User: How can a small protein grip a site that mixes greasy helix faces, an exposed strand edge and scattered charges? The target is a GmrSD restriction endonucleases C-terminal domain-containing protein from Micrococcaceae.

Target: MGRSEPAPWQDDTYASEVQIDHTVPVHEAWGSGARYWSQARRVAFYNDLGDTRTLSAQTSALNSAKQASGPETWMPPKNRCAYIGQWVAVKIRWGLRVDSKEKAALIRYADSCPNVTLTVTRA

Starting minibinder: VPDNVVRLPLRTLRSRYEEVRRLMREPSPEVRRVLERHWARVGDPGGLVIELLADRRPGESFEETLRRLAREE

The two are predicted to dock like this:
């Protein structure tokens, strides 16, 4: 009985179905330095439950729209400042690199956000 | 604050990247070697700020972090 499986699928819930996904996509992490990590470190990133920002619940619609995009090509429709903070926090936690277009987007969005302090424990 | 914790006020992100850009204009020989390895690996110096934030110890400037990494070769 105590299972994490969702209720049986119904049409009315299609757009609201929740999926667990990496805030920084695994494919993005690969190009940002994870390809040079040990396999154990890559597995630790994949399964990271040590920071709530690494893995988040997303609707199927948002997850499909986001795919492996960074903030330079895709932003969520709401809670953009939280998203930018989560993105930066995960990149700091795992020592992931940020390319020039991604950097420009992060700076642009961060400049228009409240000056919250990110506190990040490195992996 | 433990050594593995980074604190970053979100609006300082721009100034952190500007600090790295200034360091890259006139790097010391030690810093130059670290920057060249970074470029050889990723080809984008703009990403270095996040990597430095991940490696920086409490109280270190980015230049101090780079010099420490250069010595640890």
């Amino acid at each position: 009985m105590g299972r994490s499986e969702p209720a049986p699928w119904q049409d009315d819930t299609y757009a609201s179905e929740v999926q667990i996904d990496h805030t920084v996509p695994v494919h993005e992490a690969w190009g940002s330095g994870a390809r040079y990590w040990s396999q154990a470190r890559r597995v630790a990133f994949y399964n990271d439950l040590g920071d709530t920002r690494t893995l988040s619940a997303q609707t199927s619609a948002l997850n499909s729209a986001k795919q492996a995009s960074g903030p330079e090509t895709w932003m969520p429709p709401k809670n953009r400042c939280a998203y930018i903070g989560q993105w930066v926090a995960v990149k700091i936690r795992w020592g992931l690199r940020v390319d020039s277009k991604e950097k420009a987007a992060l700076i642009r969005y961060a400049d228009s956000c409240p000056n919250v302090t990110l506190t990040v424990t490195r992996a | 604050v433990p050594d593995n914790v980074v604190r970053l006020p979100l609006r300082t992100l721009r100034s952190r990247y500007e600090e790295v850009r200034r360091l890259m204009r006139e790097p010391s020989p030690e810093v130059r070697r670290v920057l060249e390895r970074h470029w050889a690996r990723v080809g984008d110096p703009g990403g270095l700020v996040i990597e430095l934030l991940a490696d920086r110890r409490p109280g270190e400037s980015f230049e101090e972090t780079l010099r420490r990494l250069a010595r640890e070769e």

Advisor: The binder pairs a short strand with the target's, from Leu118 to Arg122. Its first helix lies against target Leu106 and Ile107, and its third against target Ile92 and Val98. All structures and binding effects here come from prediction, not experiment. Each round alters the template, the best binder so far.

User: What does R41N do in the second helix?

Advisor: It is predicted to be harmless, with no clear gain, so the template stays. Binder Arg41 sits near the likewise positive target Arg97, while asparagine only grazes that residue and target Tyr36. Binder Glu51 also loses its salt bridge to target Arg97, perhaps offsetting the relief from repulsion.

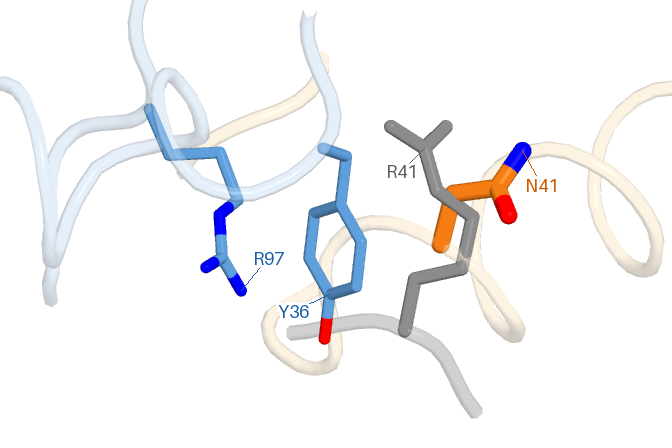
R41N is shown with the old side chain gray, the new one orange, and target Tyr36 and Arg97 blue. These views use one predicted model apiece and draw its polar contacts as dashes; a bond that most other predictions lack is treated as absent in the text.

User: And L10H with R11N, in the first helix?

Advisor: Predicted affinity falls sharply. Binder Leu10 rests on target Ala110, and binder Arg11 lies against target Asn115 while hydrogen bonding to the backbone of target Cys113. The variant cannot be placed reliably, and neither substitution can be blamed alone.

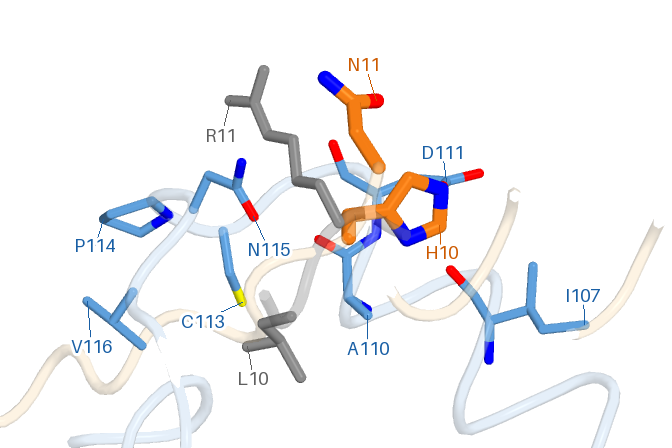
L10H and R11N are overlaid on the earlier pose near target Ala110, Cys113 and Asn115.

User: What about R7H in the strand with G46L in the third helix?

Advisor: Predicted affinity increases, and this becomes the template. Binder His7 keeps arginine's hydrogen bond to target Thr119 and packs there instead of on target Thr117. Binder Leu46 gives target Val98 a hydrophobic partner where glycine hardly reached. Binder Asp44 gains contacts with target Arg97 and Val98, and binder Arg41 no longer crowds that arginine's charge. Either substitution could be responsible.

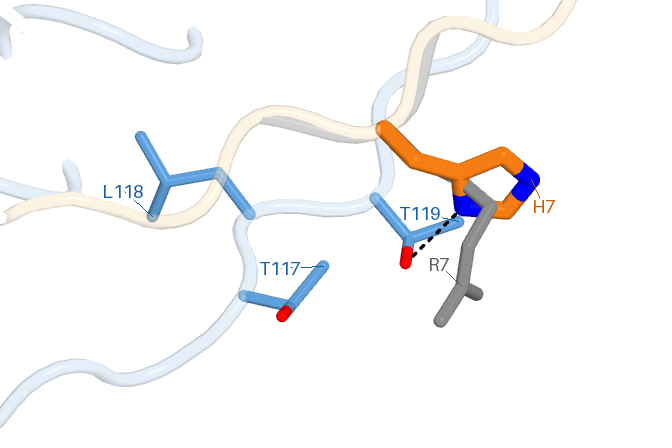
R7H appears beside target Thr117, Leu118 and Thr119.

User: How do N4H and D44N fare together?

Advisor: They underperform in silico and are dropped. Binder His4 preserves the strand's backbone bond to target Arg122. In the binder's loop, Asp44 leans on target Arg97 and bonds to the backbone of target Val98, whereas asparagine scarcely meets either. That loss may outweigh a new salt bridge from binder Glu51 to target Arg122, though neither substitution is isolated.

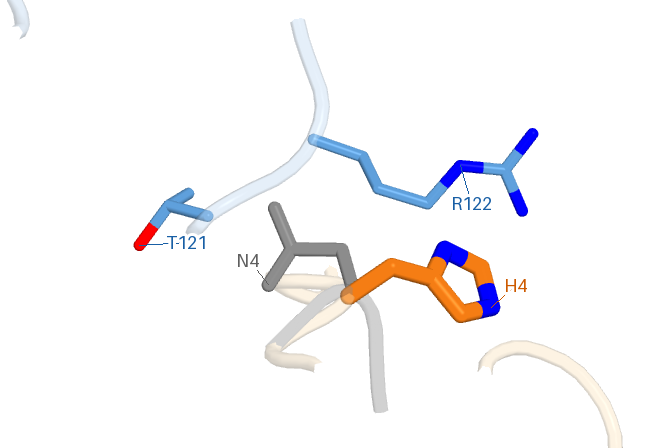
N4H is drawn with target Thr121 and Arg122.

User: What happens with L8W, in the strand?

Advisor: It is predicted to weaken binding greatly. Binder Leu8 pairs its backbone with target Leu118, and the tryptophan variant has no dependable placement. The large ring may not fit where the strands meet.

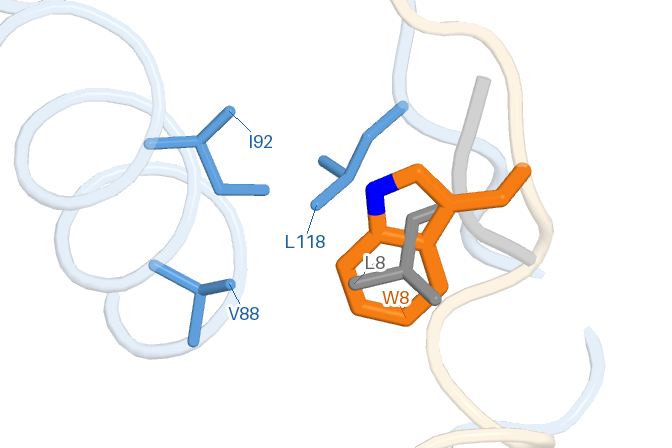
L8W is shown among target Val88, Ile92 and Leu118.

User: And N4E?

Advisor: Predicted affinity rises, so Glu4 joins the template. It retains asparagine's backbone bond to target Arg122 and adds a salt bridge to the same residue. Matching that positive charge probably explains the gain.

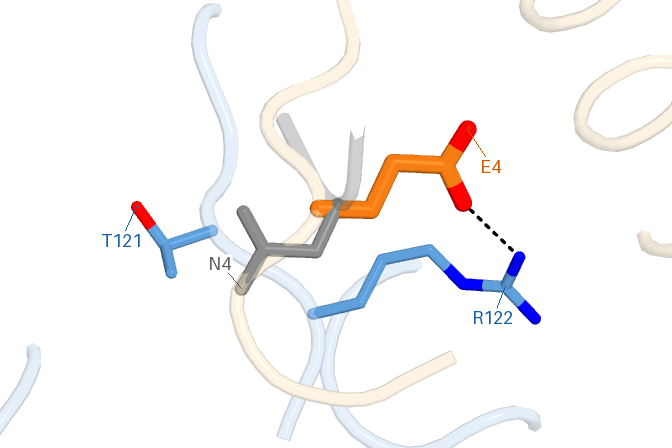
N4E appears next to target Thr121 and Arg122.

User: What does R14Q do in the first helix?

Advisor: It is predicted to be very harmful. Binder Arg14 lies across target Ile107 and forms a salt bridge with target Asp111. The variant's pose is uncertain, but shorter, neutral glutamine cannot supply that charge pairing.

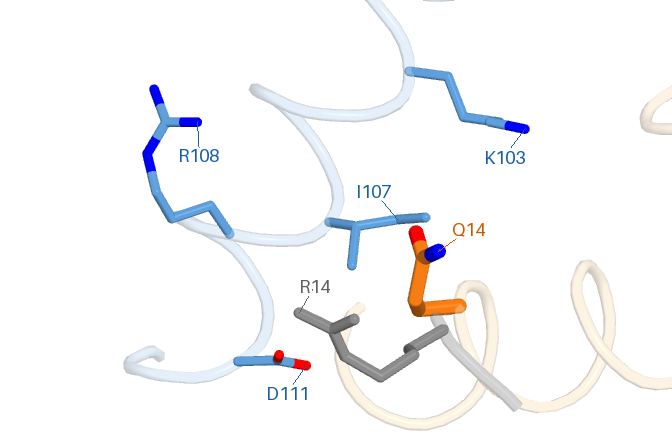
R14Q is superimposed on the earlier pose near target Ile107 and Asp111.

User: How about V6A with R14V?

Advisor: Predicted affinity decreases steeply. Binder Ala6 keeps the backbone bond to target Val120 but loses valine's packing against target Val120 and Arg122. Binder Val14 touches target Leu106 and Ile107, without the salt bridge. The pose shifts, moving binder Leu13 from those two residues to target Val88 and Leu118. Both substitutions may contribute.

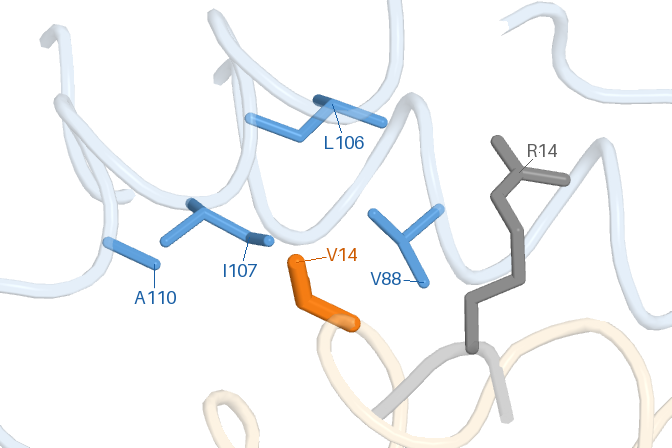
R14V is shown near target Leu106 and Ile107, with the old binder overlaid on the new pose.

User: What about L10W?

Advisor: It underperforms badly in silico. Besides touching target Ala110, binder Leu10 uses its backbone to bond with target Asn115 and Val116. No trustworthy pose emerges with tryptophan, whose bulk may disrupt this close approach.

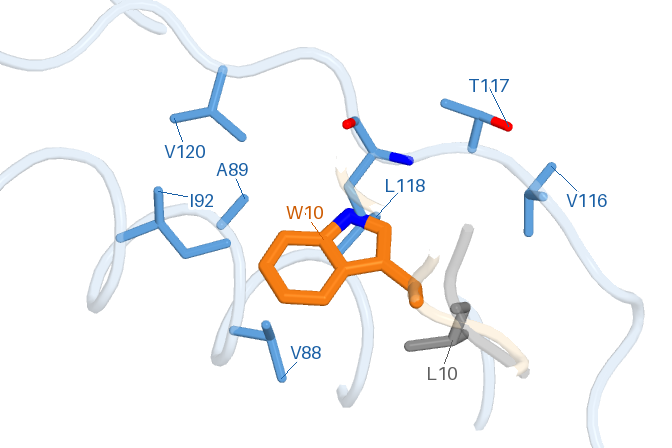
L10W is laid onto the earlier pose near target Val88, Val116 and Leu118.

User: And L8V?

Advisor: Predicted affinity falls a long way. The template's backbone pairing with target Leu118 gives way to an uncertain pose. Since smaller valine and larger tryptophan both fare poorly, leucine's particular shape may matter, which its backbone bond alone does not explain.

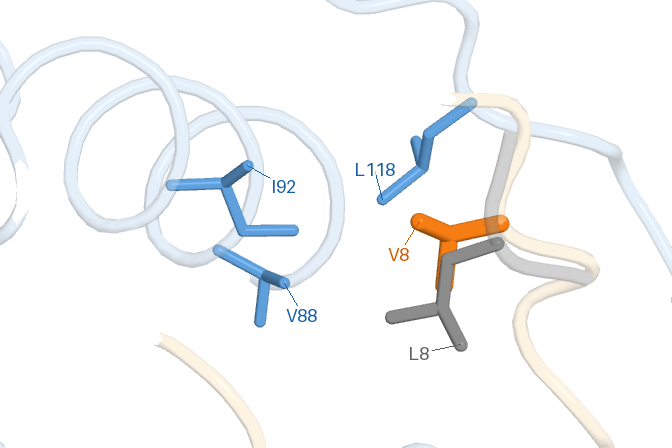
L8V is drawn with target Val88, Ile92 and Leu118.

User: What comes of R14K with L46V?

Advisor: The pair is predicted to weaken binding severely, and the binder cannot be positioned with confidence. Lysine keeps the charge but may not reproduce arginine's contacts with target Ile107 and Asp111. Valine has less reach than leucine toward target Val98. Their effects cannot be separated.

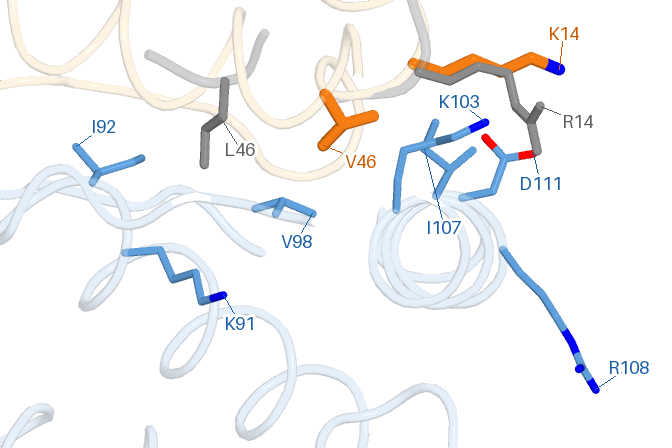
R14K and L46V appear with target Val98, Ile107 and Asp111.

User: How does L13Y fare in the first helix?

Advisor: A large decrease in predicted affinity follows. Binder Leu13 nestles against target Leu106 and Ile107. The variant's contacts are unresolved, but a bigger ring with a polar hydroxyl plausibly suits this greasy patch poorly.

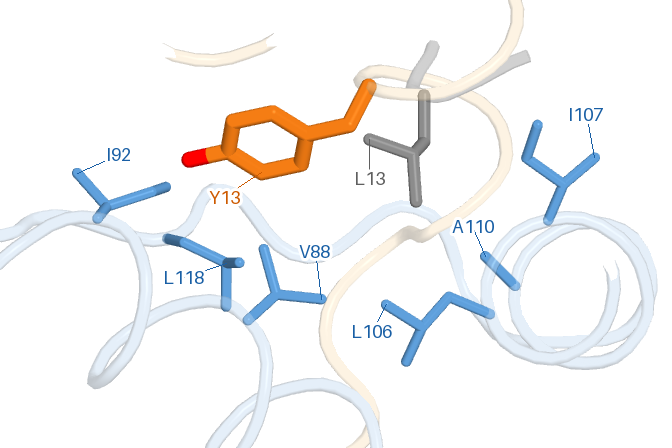
L13Y is overlaid on the earlier pose near target Leu106, Ile107 and Ala110.

User: And L8F with Y17F?

Advisor: Together they are predicted to be very harmful. Binder Phe8 keeps the backbone bond and adds packing against target Ile92 and Leu118, while binder Val6 also reaches target Ile92. In the binder's first helix, Phe17 touches target Lys103 and Ile107 just as tyrosine does. These contacts do not explain the loss.

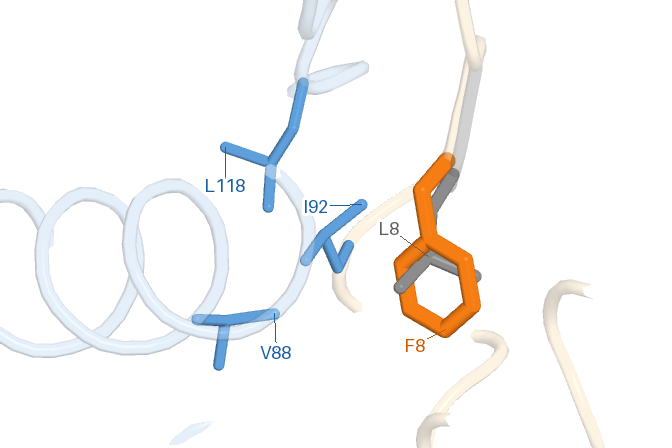
L8F is shown beside target Val88, Ile92 and Leu118.

User: What about D3L with L8E?

Advisor: Predicted affinity falls heavily, leaving no reliable pose. Binder Asp3 only brushes target Thr121 and Arg122, while binder Leu8 pairs with target Leu118. Putting glutamate's charge among hydrophobic residues could be costly, but D3L may also contribute.

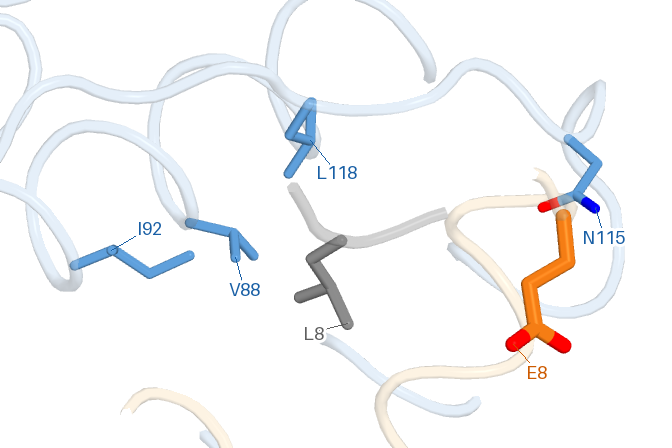
L8E is superimposed on the earlier pose near target Val88, Ile92 and Leu118.

User: What does R21E do in the first helix?

Advisor: It is predicted to strengthen binding and enters the template. Binder Arg21 has no consistent target contact, whereas glutamate forms a salt bridge with target Lys103. Reversing the charge appears to extend the helix's grip.

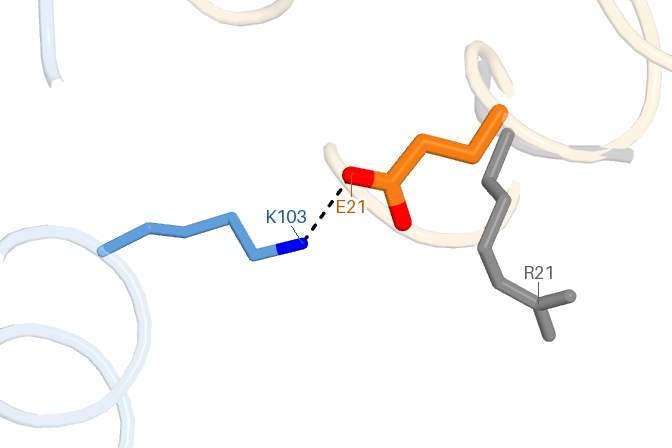
R21E is drawn with target Lys103.

User: And D44V, in the loop?

Advisor: It underperforms greatly in silico and is discarded. The pose is uncertain, but valine's side chain cannot replace aspartate's hydrogen bond to the backbone of target Val98, or complement the charge of target Arg97. The earlier loss involving D44N also fits a preference for aspartate.

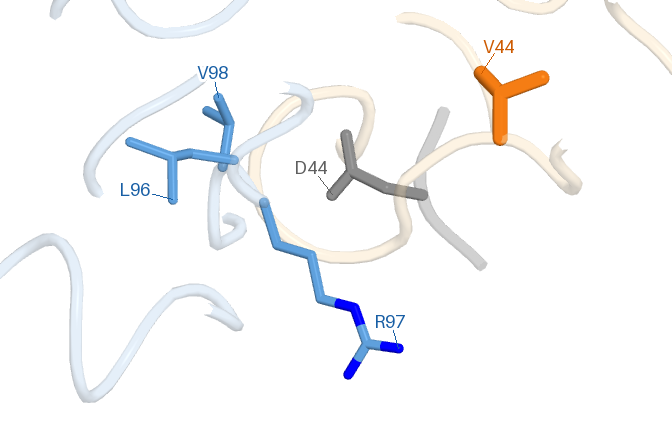
D44V is laid onto the earlier pose near target Leu96, Arg97 and Val98.

User: Which design is best overall, and what does this target want?

Advisor: The binder carrying N4E, R7H, R21E and G46L far outperforms the start in silico, with a confidently predicted interface.

Its sequence: VPDEVVHLPLRTLRSRYEEVERLMREPSPEVRRVLERHWARVGDPLGLVIELLADRRPGESFEETLRRLAREE

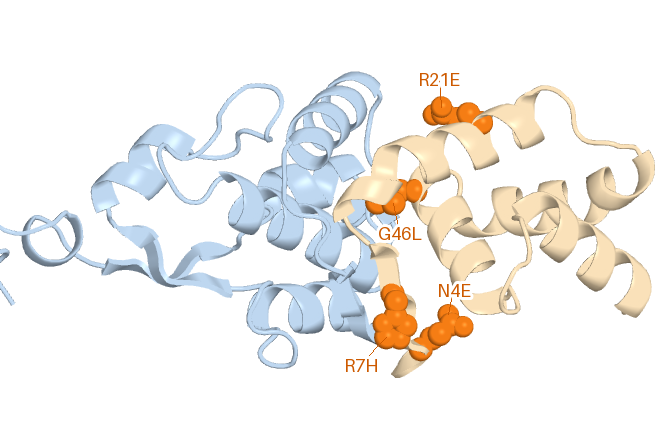
The whole complex shows the target pale blue, the binder pale orange and the substituted side chains as orange spheres.

The predictions favor a binder strand paired with target Leu118 through Arg122, followed by a helix with closely fitted hydrophobic side chains. That means keeping binder Leu8, Leu10 and Leu13. Binder His7 against target Thr119 and binder Leu46 against target Val98 are favored as a pair.

Around this core, the predictions favor complementary charges: binder Glu4 for target Arg122, binder Arg14 for target Asp111, and binder Glu21 for target Lys103, with binder Asp44 bonding to the target backbone. They argue against bulky aromatics at binder positions 8, 10 and 13, against shrinking Leu8, and against neutral replacements for Arg14 or Asp44.